The target is the cell division protein ZapA from unclassified Betaproteobacteria.

Target sequence: MGVRFKVVIGEQVYAIEVPEELLREAAEFHAKLDRDMDRGWQMGRQFVDRPDPLQRCQVVADKLLTSIIHDNQATAMLMAGYIAQRMPGAIGVDIDTSGEMQNTELLYA

Starting nanobody, numbered sequentially along the chain: QVQLVESGGALVQPGGSLRLSCAASGFTSKPAYMRWYRQAPGKEREWVAGMFELLGSRSYEDSVKGRFTISRDDARNTVYLQMNSLKPEDTAVYYCNVIRWRSYWGQGTQVTVSS

Every structure here, and every verdict on binding, was computed rather than measured.

Engagement of the target by the Y33S/L55M/I99L/S103K variant was predicted to wane sharply. In the starting nanobody, Y33 in CDR1 lay against the target's P19, E21 and M77 and hydrogen-bonded to E25, while L55 in CDR2 touched E25, A26, F29 and L78. In CDR3, I99 rested on the target's E17, which S103 only grazed. The variant could not be placed reliably. Losing the tyrosine ring is a plausible cause, though the four substitutions cannot be separated.

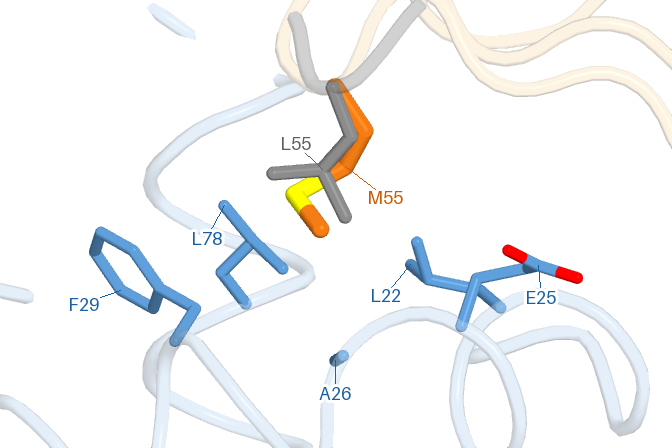
L55M near the target's L22, E25, A26, F29 and L78, with the old side chain gray, the new one orange and target residues blue. Dashes in these pictures mark polar contacts in a single prediction; some don't hold up in repeat predictions, and the text doesn't count them.

The predicted affinity of the I99Y/W101T variant, set against the parent sequence, came out far behind. W101 in CDR3 had covered the target's I68, D71, N72, Q73 and A76, hydrogen-bonding to D71 and, through its backbone, to Q73. Threonine is too small to span that surface, and tyrosine added bulk at binder position 99. No dependable binding mode emerged.

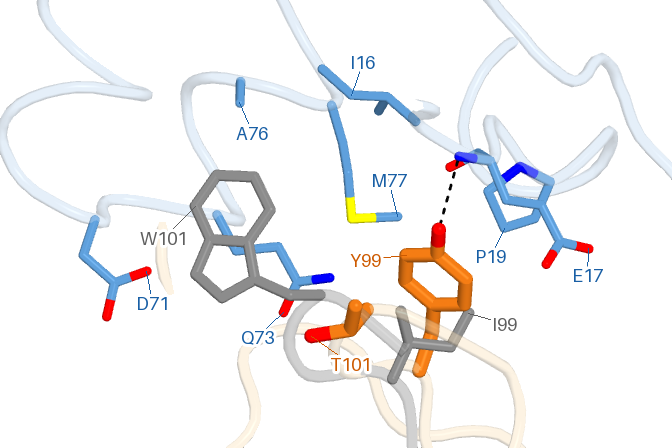
W101T and I99Y near the target's I16, E17, P19, D71, Q73, A76 and M77.

With I99E, the nanobody was predicted to grip the target worse. The model of the complex was uncertain, but the isoleucine had rested on the target's E17, so a glutamate there would probably have brought two negative charges together.

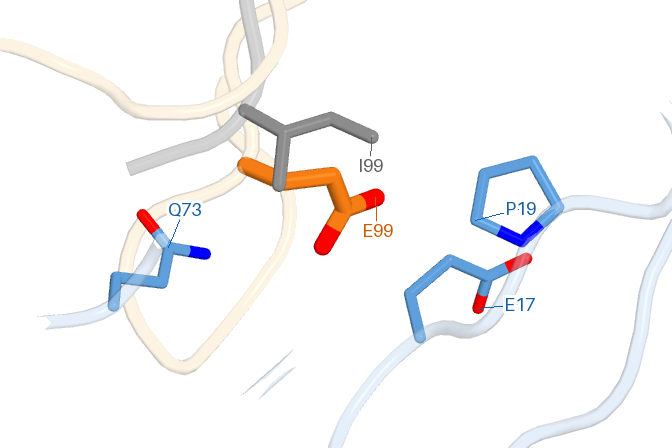
I99E near the target's E17, P19 and Q73.

Under S59H, predicted binding was much better, and this variant became the parent sequence. S59 in CDR2 had both touched and hydrogen-bonded to the target's E25. Histidine kept only the packing, perhaps offering a broader face to the glutamate. Elsewhere in the binder, Y33 moved its hydrogen bond from the target's E25 to E21, W101 reached I16, and S57 stopped packing against E25. These small shifts do not fully explain so large a gain.

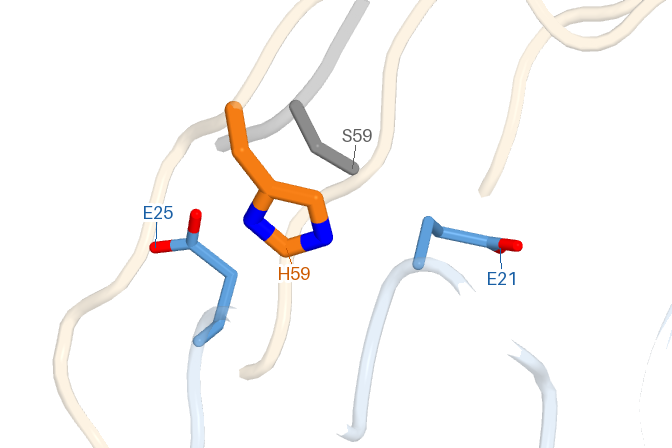
S59H beside the target's E21 and E25.

Modelled engagement by the A32I/R35K/L54N/W101M variant fell steeply. In CDR1, A32 had sat against the target's Q73 and A74, and R35 had formed salt bridges with E17 and E21. L54 in CDR2 had covered the target's A74 and L78, a nonpolar patch that asparagine would suit poorly, and methionine lacks the broad ring and hydrogen-bond donor of W101. With no trustworthy structure, the blame could not be divided.

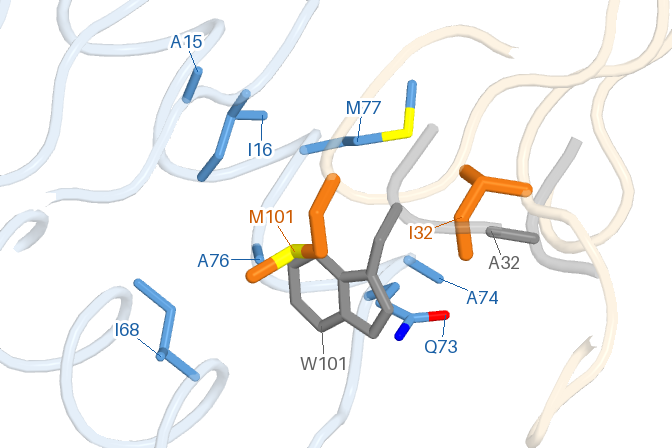
W101M and A32I near the target's A15, I16, I68, Q73, A74, A76 and M77.

The A32S/Y33H/F52W/S57N variant came out well behind the parent sequence in computed affinity. F52 in CDR2 had nestled among the target's L22, A74, M77 and L78, where tryptophan may have been too large. The other substitutions altered the binder's small contact at A32 and the side chains, Y33 and S57, that hydrogen-bonded to the target's E21 and E25. This variant also found no convincing position on the target.

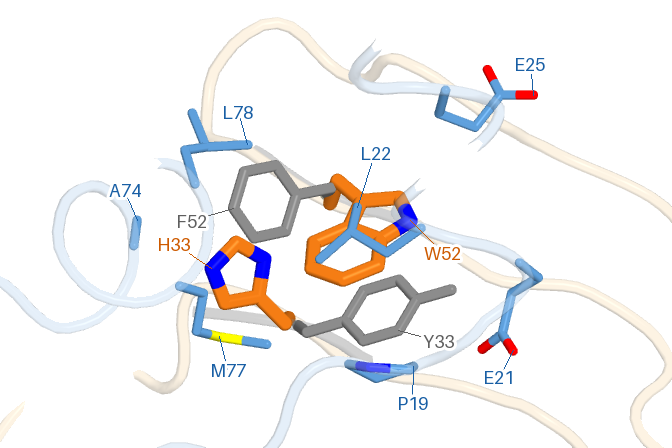
F52W and Y33H, laid onto the earlier design's pose, near the target's P19, E21, L22, E25, A74, M77 and L78.

With I99L alone, the predicted grip was much worse. Leucine kept the isoleucine's contacts with the target's E17 and M77 and added P19, while the binder's H59 gained a contact with E21. Nothing in these contacts accounts for the drop.

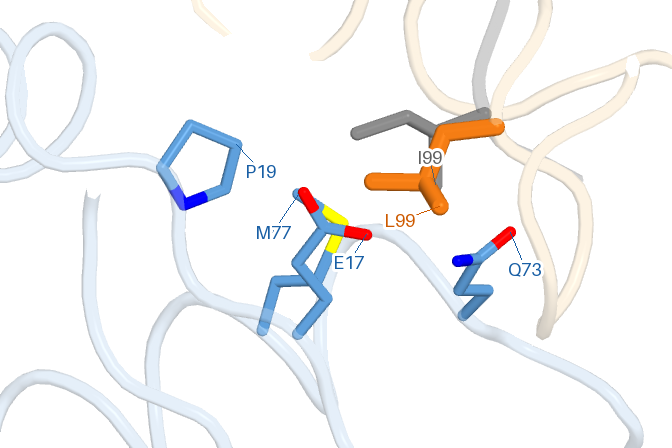
I99L near the target's E17, P19, Q73 and M77.

Under G50R, binding was predicted to be worse. This CDR2 glycine had made no lasting contact. Arginine reached the target's E21 and E25, forming a salt bridge with the latter, but also approached the positively charged R24. The binder's Y33 and L55 gained contacts with E25, whereas R35 lost its salt bridge to the target's E17, framework residue W47 left E21, and F52 left M77. In this background, the new ion pair apparently did not repay those costs.

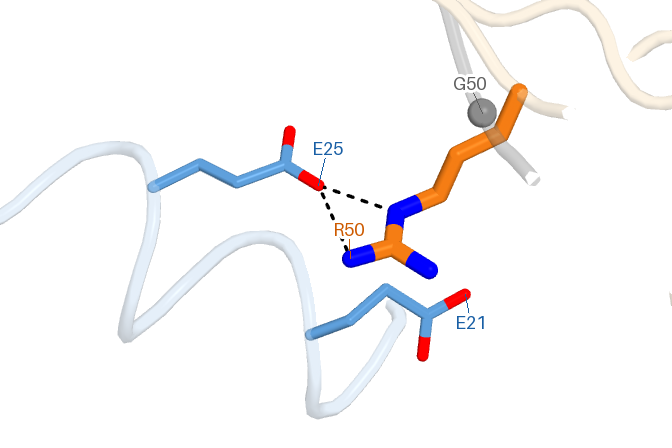
G50R beside the target's E21 and E25.

Engagement by the L54I/I99F/R100Q/W101Y variant weakened greatly in the prediction. Glutamine removed the charge with which the binder's R100 had paired with the target's D71. The remaining substitutions reshaped the side chains facing the target's A74 and L78, its E17 and M77, and the broad tryptophan site. The complex was too uncertain to show which mattered.

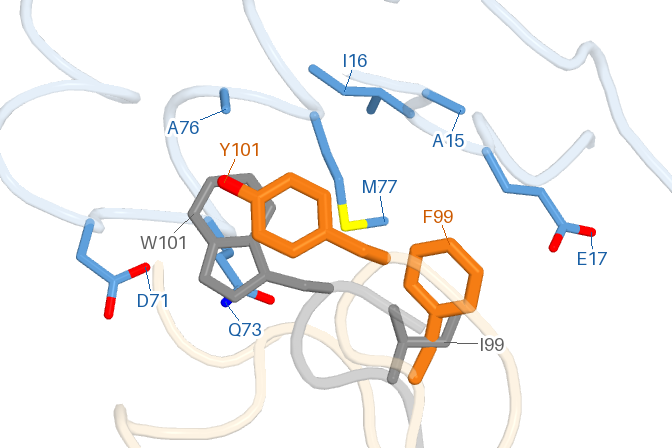
W101Y and I99F near the target's A15, I16, E17, D71, Q73, A76 and M77.

The expected affinity of the S57T variant fell far short of that of the parent sequence. S57 in CDR2 had hydrogen-bonded to the target's E25, and threonine retains a hydroxyl that could do the same. Its extra methyl group may have disturbed the loop, but no reliable structure was available to confirm that.

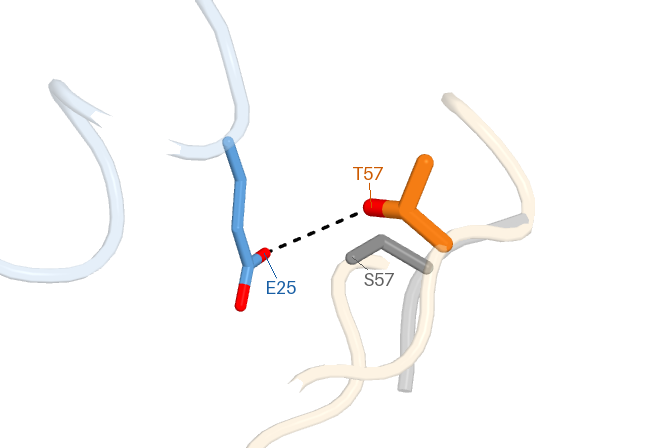
S57T beside the target's E25.

With L54F/L55D, the nanobody was modelled as holding the target far less well. Phenylalanine kept the contacts with the target's A74 and L78 and added F29. Aspartate, however, abandoned the patch of A26, F29 and L78 that L55 had covered. The binder also lost the hydrogen bond from S57 to E25 and the packing of I99 against M77 and W101 against N72. A negative charge facing a greasy surface beside the target's E25 is the likelier culprit, though it was not tested alone.

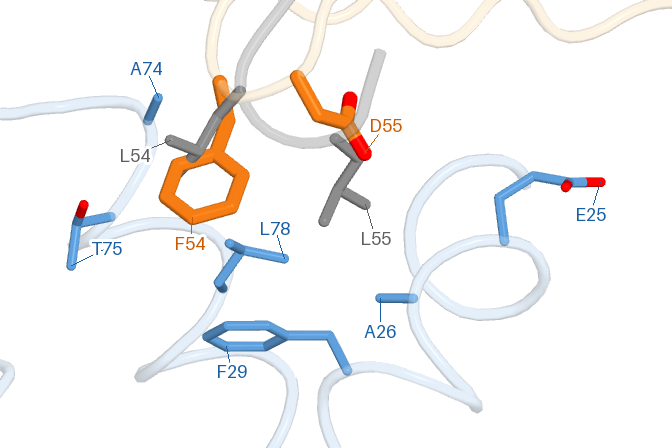
L54F and L55D near the target's E25, A26, F29, A74, T75 and L78.

Under E53S, computed binding was much worse, and the variant could not be positioned with confidence. E53 had no persistent contact with the target, so contacts offer no explanation. It lies between the binder's F52 and L54 and may have helped shape CDR2.

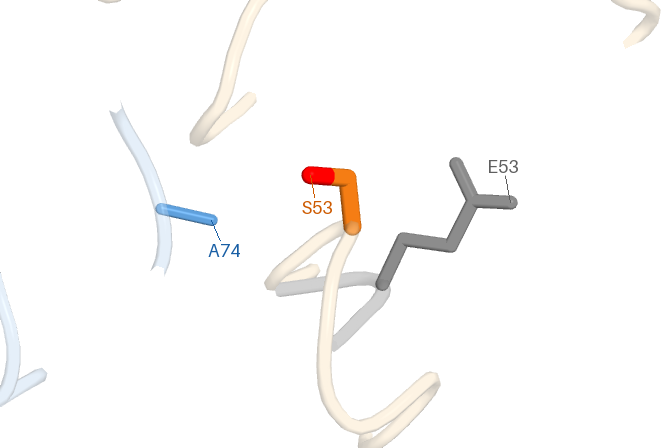
E53S with the target's A74.

Predicted engagement by the G50R/I99L variant waned markedly. The binder's R50 again formed a salt bridge with the target's E25 while sitting near R24, and L99 touched P19 and M77 but not E17. The binder's S29 gained a hydrogen bond to D71, and L55 gained packing against E25. Against that, Y33 and W47 lost their packing against the target's E21, and R35 lost its salt bridge to E17. Neither substitution rescued the other.

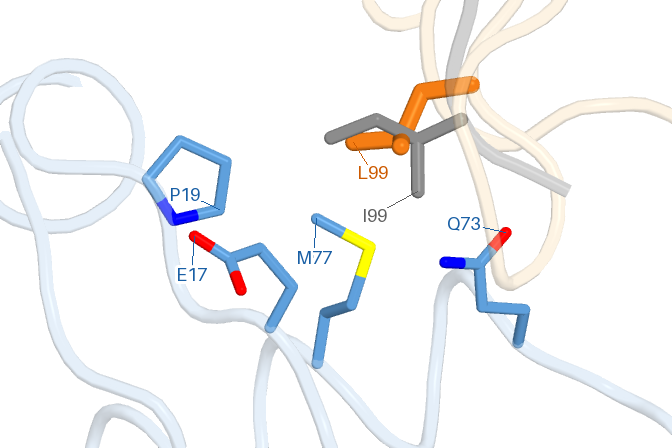
I99L near the target's E17, P19, Q73 and M77.

In modelled affinity, the R35V/F52H/L54K/S57Y variant trailed the parent sequence by a wide margin. Valine gave up the salt bridges from R35 to the target's E17 and E21. Histidine hydrogen-bonded to the backbone of the target's A74 but lost M77, lysine traded A74 for F29, and tyrosine bonded to the backbone of E25. The binder's Y33 also left E21 for E25. The backbone bonds probably could not offset losing ion pairs and putting polar groups on a hydrophobic patch.

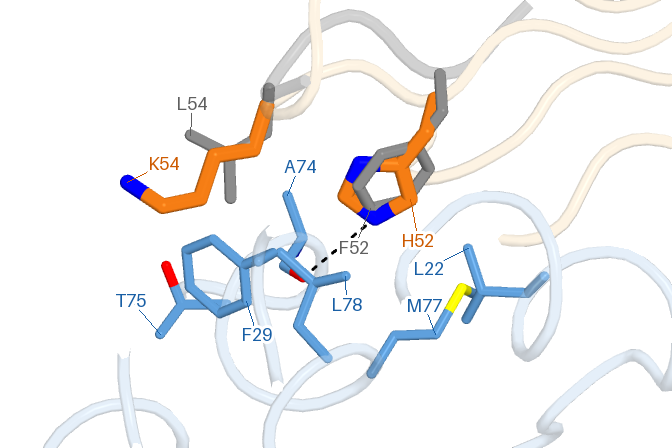
F52H and L54K near the target's L22, F29, A74, T75, M77 and L78.

With K30P/G50R/I99L/R100G, the predicted grip improved, and all four substitutions passed into the parent sequence. The binder's R50 paired with the target's E25, still near R24, and L99 touched E17, P19 and M77. Proline replaced a CDR1 lysine that had no steady partner, and only brushed the target's Q73 and A74. Glycine gave up the salt bridge from R100 to D71, but CDR1 stepped in: T28 hydrogen-bonded to the target's D71, and S29 to Q73 and the D71 backbone. Meanwhile, the binder's A32 left Q73 and Y33 left E21.

Since G50R/I99L had fared badly, the difference lay in adding K30P and R100G, though neither was isolated. Proline may have stiffened CDR1 while glycine cleared room for it.

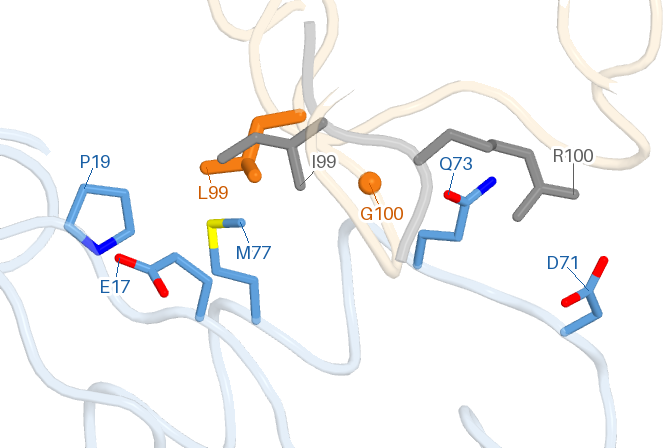
I99L and R100G near the target's E17, P19, D71, Q73 and M77.

Under R50L/W101H, predicted binding was far worse. Leucine could not keep the arginine's salt bridge to the target's E25. Histidine offered a smaller, more polar ring to the surface that W101 had covered, including the target's I16, I68 and A76. Either could have hurt, and the model settled on no clear arrangement.

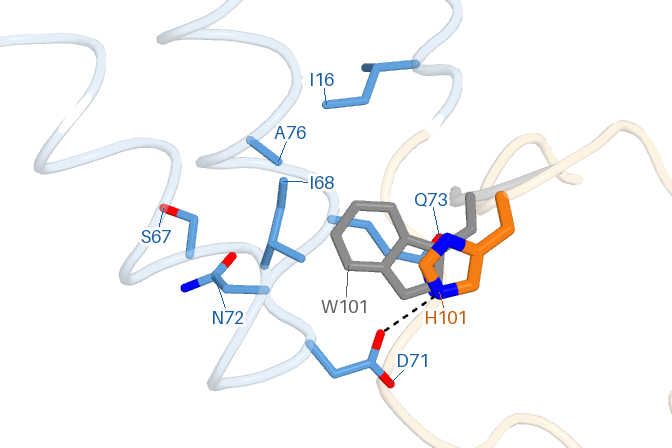
W101H near the target's I16, S67, I68, D71, N72, Q73 and A76.

Engagement by the M34Y/G56D variant intensified in the prediction, making it the new parent sequence. Neither position, 34 in CDR1 or 56 in CDR2, touched the target consistently before or after. However, the binder's S29 gained another hydrogen bond to the target's D71, and the backbone of P30 gained one to Q73. The benefit was presumably indirect, through the positioning of the loops, and cannot be assigned to either substitution.

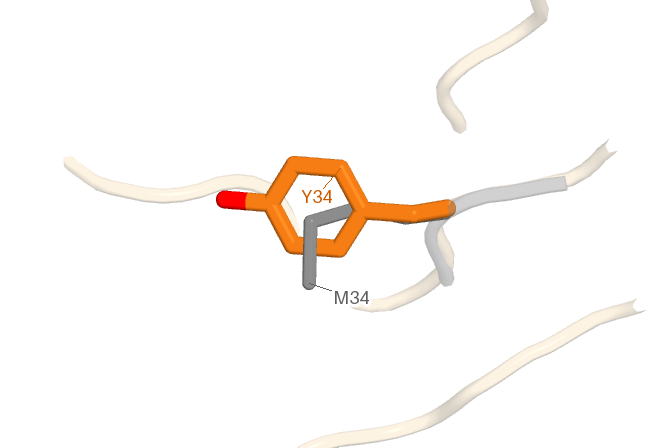
M34Y, with no target residue close enough to be drawn.

The computed affinity of the P31Y/G100K variant came out far behind that of the parent sequence. Tyrosine grazed the target's A74, where proline had grazed Q73. Unlike the glycine, lysine formed a salt bridge with the target's D71, bonded to its backbone and lay against Q73. The binder's S57 also gained a hydrogen bond to E25, but S29 lost its packing and hydrogen bonds with D71. Lysine may have competed with CDR1 for that aspartate, or losing the proline may have loosened the loop.

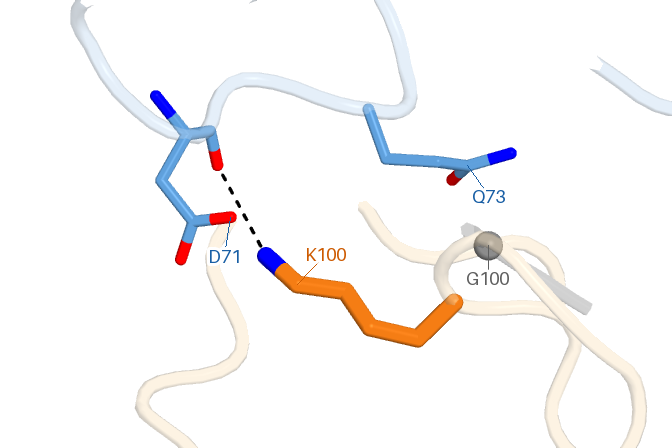
G100K beside the target's D71 and Q73.

The best design overall carried K30P/M34Y/G50R/G56D/S59H/I99L/R100G. It had a confidently modelled interface and was predicted to bind far better than the starting nanobody.

Final sequence: QVQLVESGGALVQPGGSLRLSCAASGFTSPPAYYRWYRQAPGKEREWVARMFELLDSRHYEDSVKGRFTISRDDARNTVYLQMNSLKPEDTAVYYCNVLGWRSYWGQGTQVTVSS

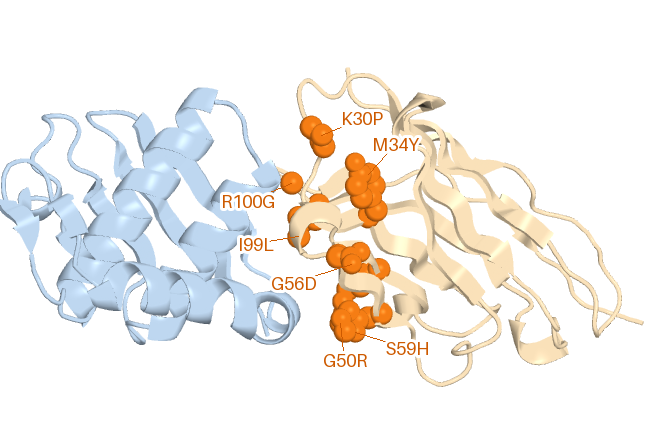
The whole final complex, with the target pale blue, the binder pale orange and side chains that differ from the start as orange spheres.

For this target, the predictions favor hydrophobic side chains against the helical patch of L22, A26, F29, A74, M77 and L78, supplied by the binder's F52, L54, L55 and Y33, with a small alanine at 32. They also favor tryptophan at binder position 101, covering the target's I16, I68 and A76 and bonding to D71 and Q73. Every variant lacking it did much worse, although all carried other substitutions.

The target's acidic E21 and E25 were best met by the binder's R35, R50, H59 and the Y33 hydroxyl, and its D71 and Q73 by hydrogen bonds from T28, S29 and the P30 backbone. Binder position 99 suited an aliphatic side chain, but L99 and R50 appeared in an improved design only alongside P30 and G100.

The predictions argue against negative charge facing the target's E17, polar or charged groups on its hydrophobic patch, and changing the binder's E53 to serine or S57 to threonine. They also discourage adding a salt bridge at the expense of contacts already in place.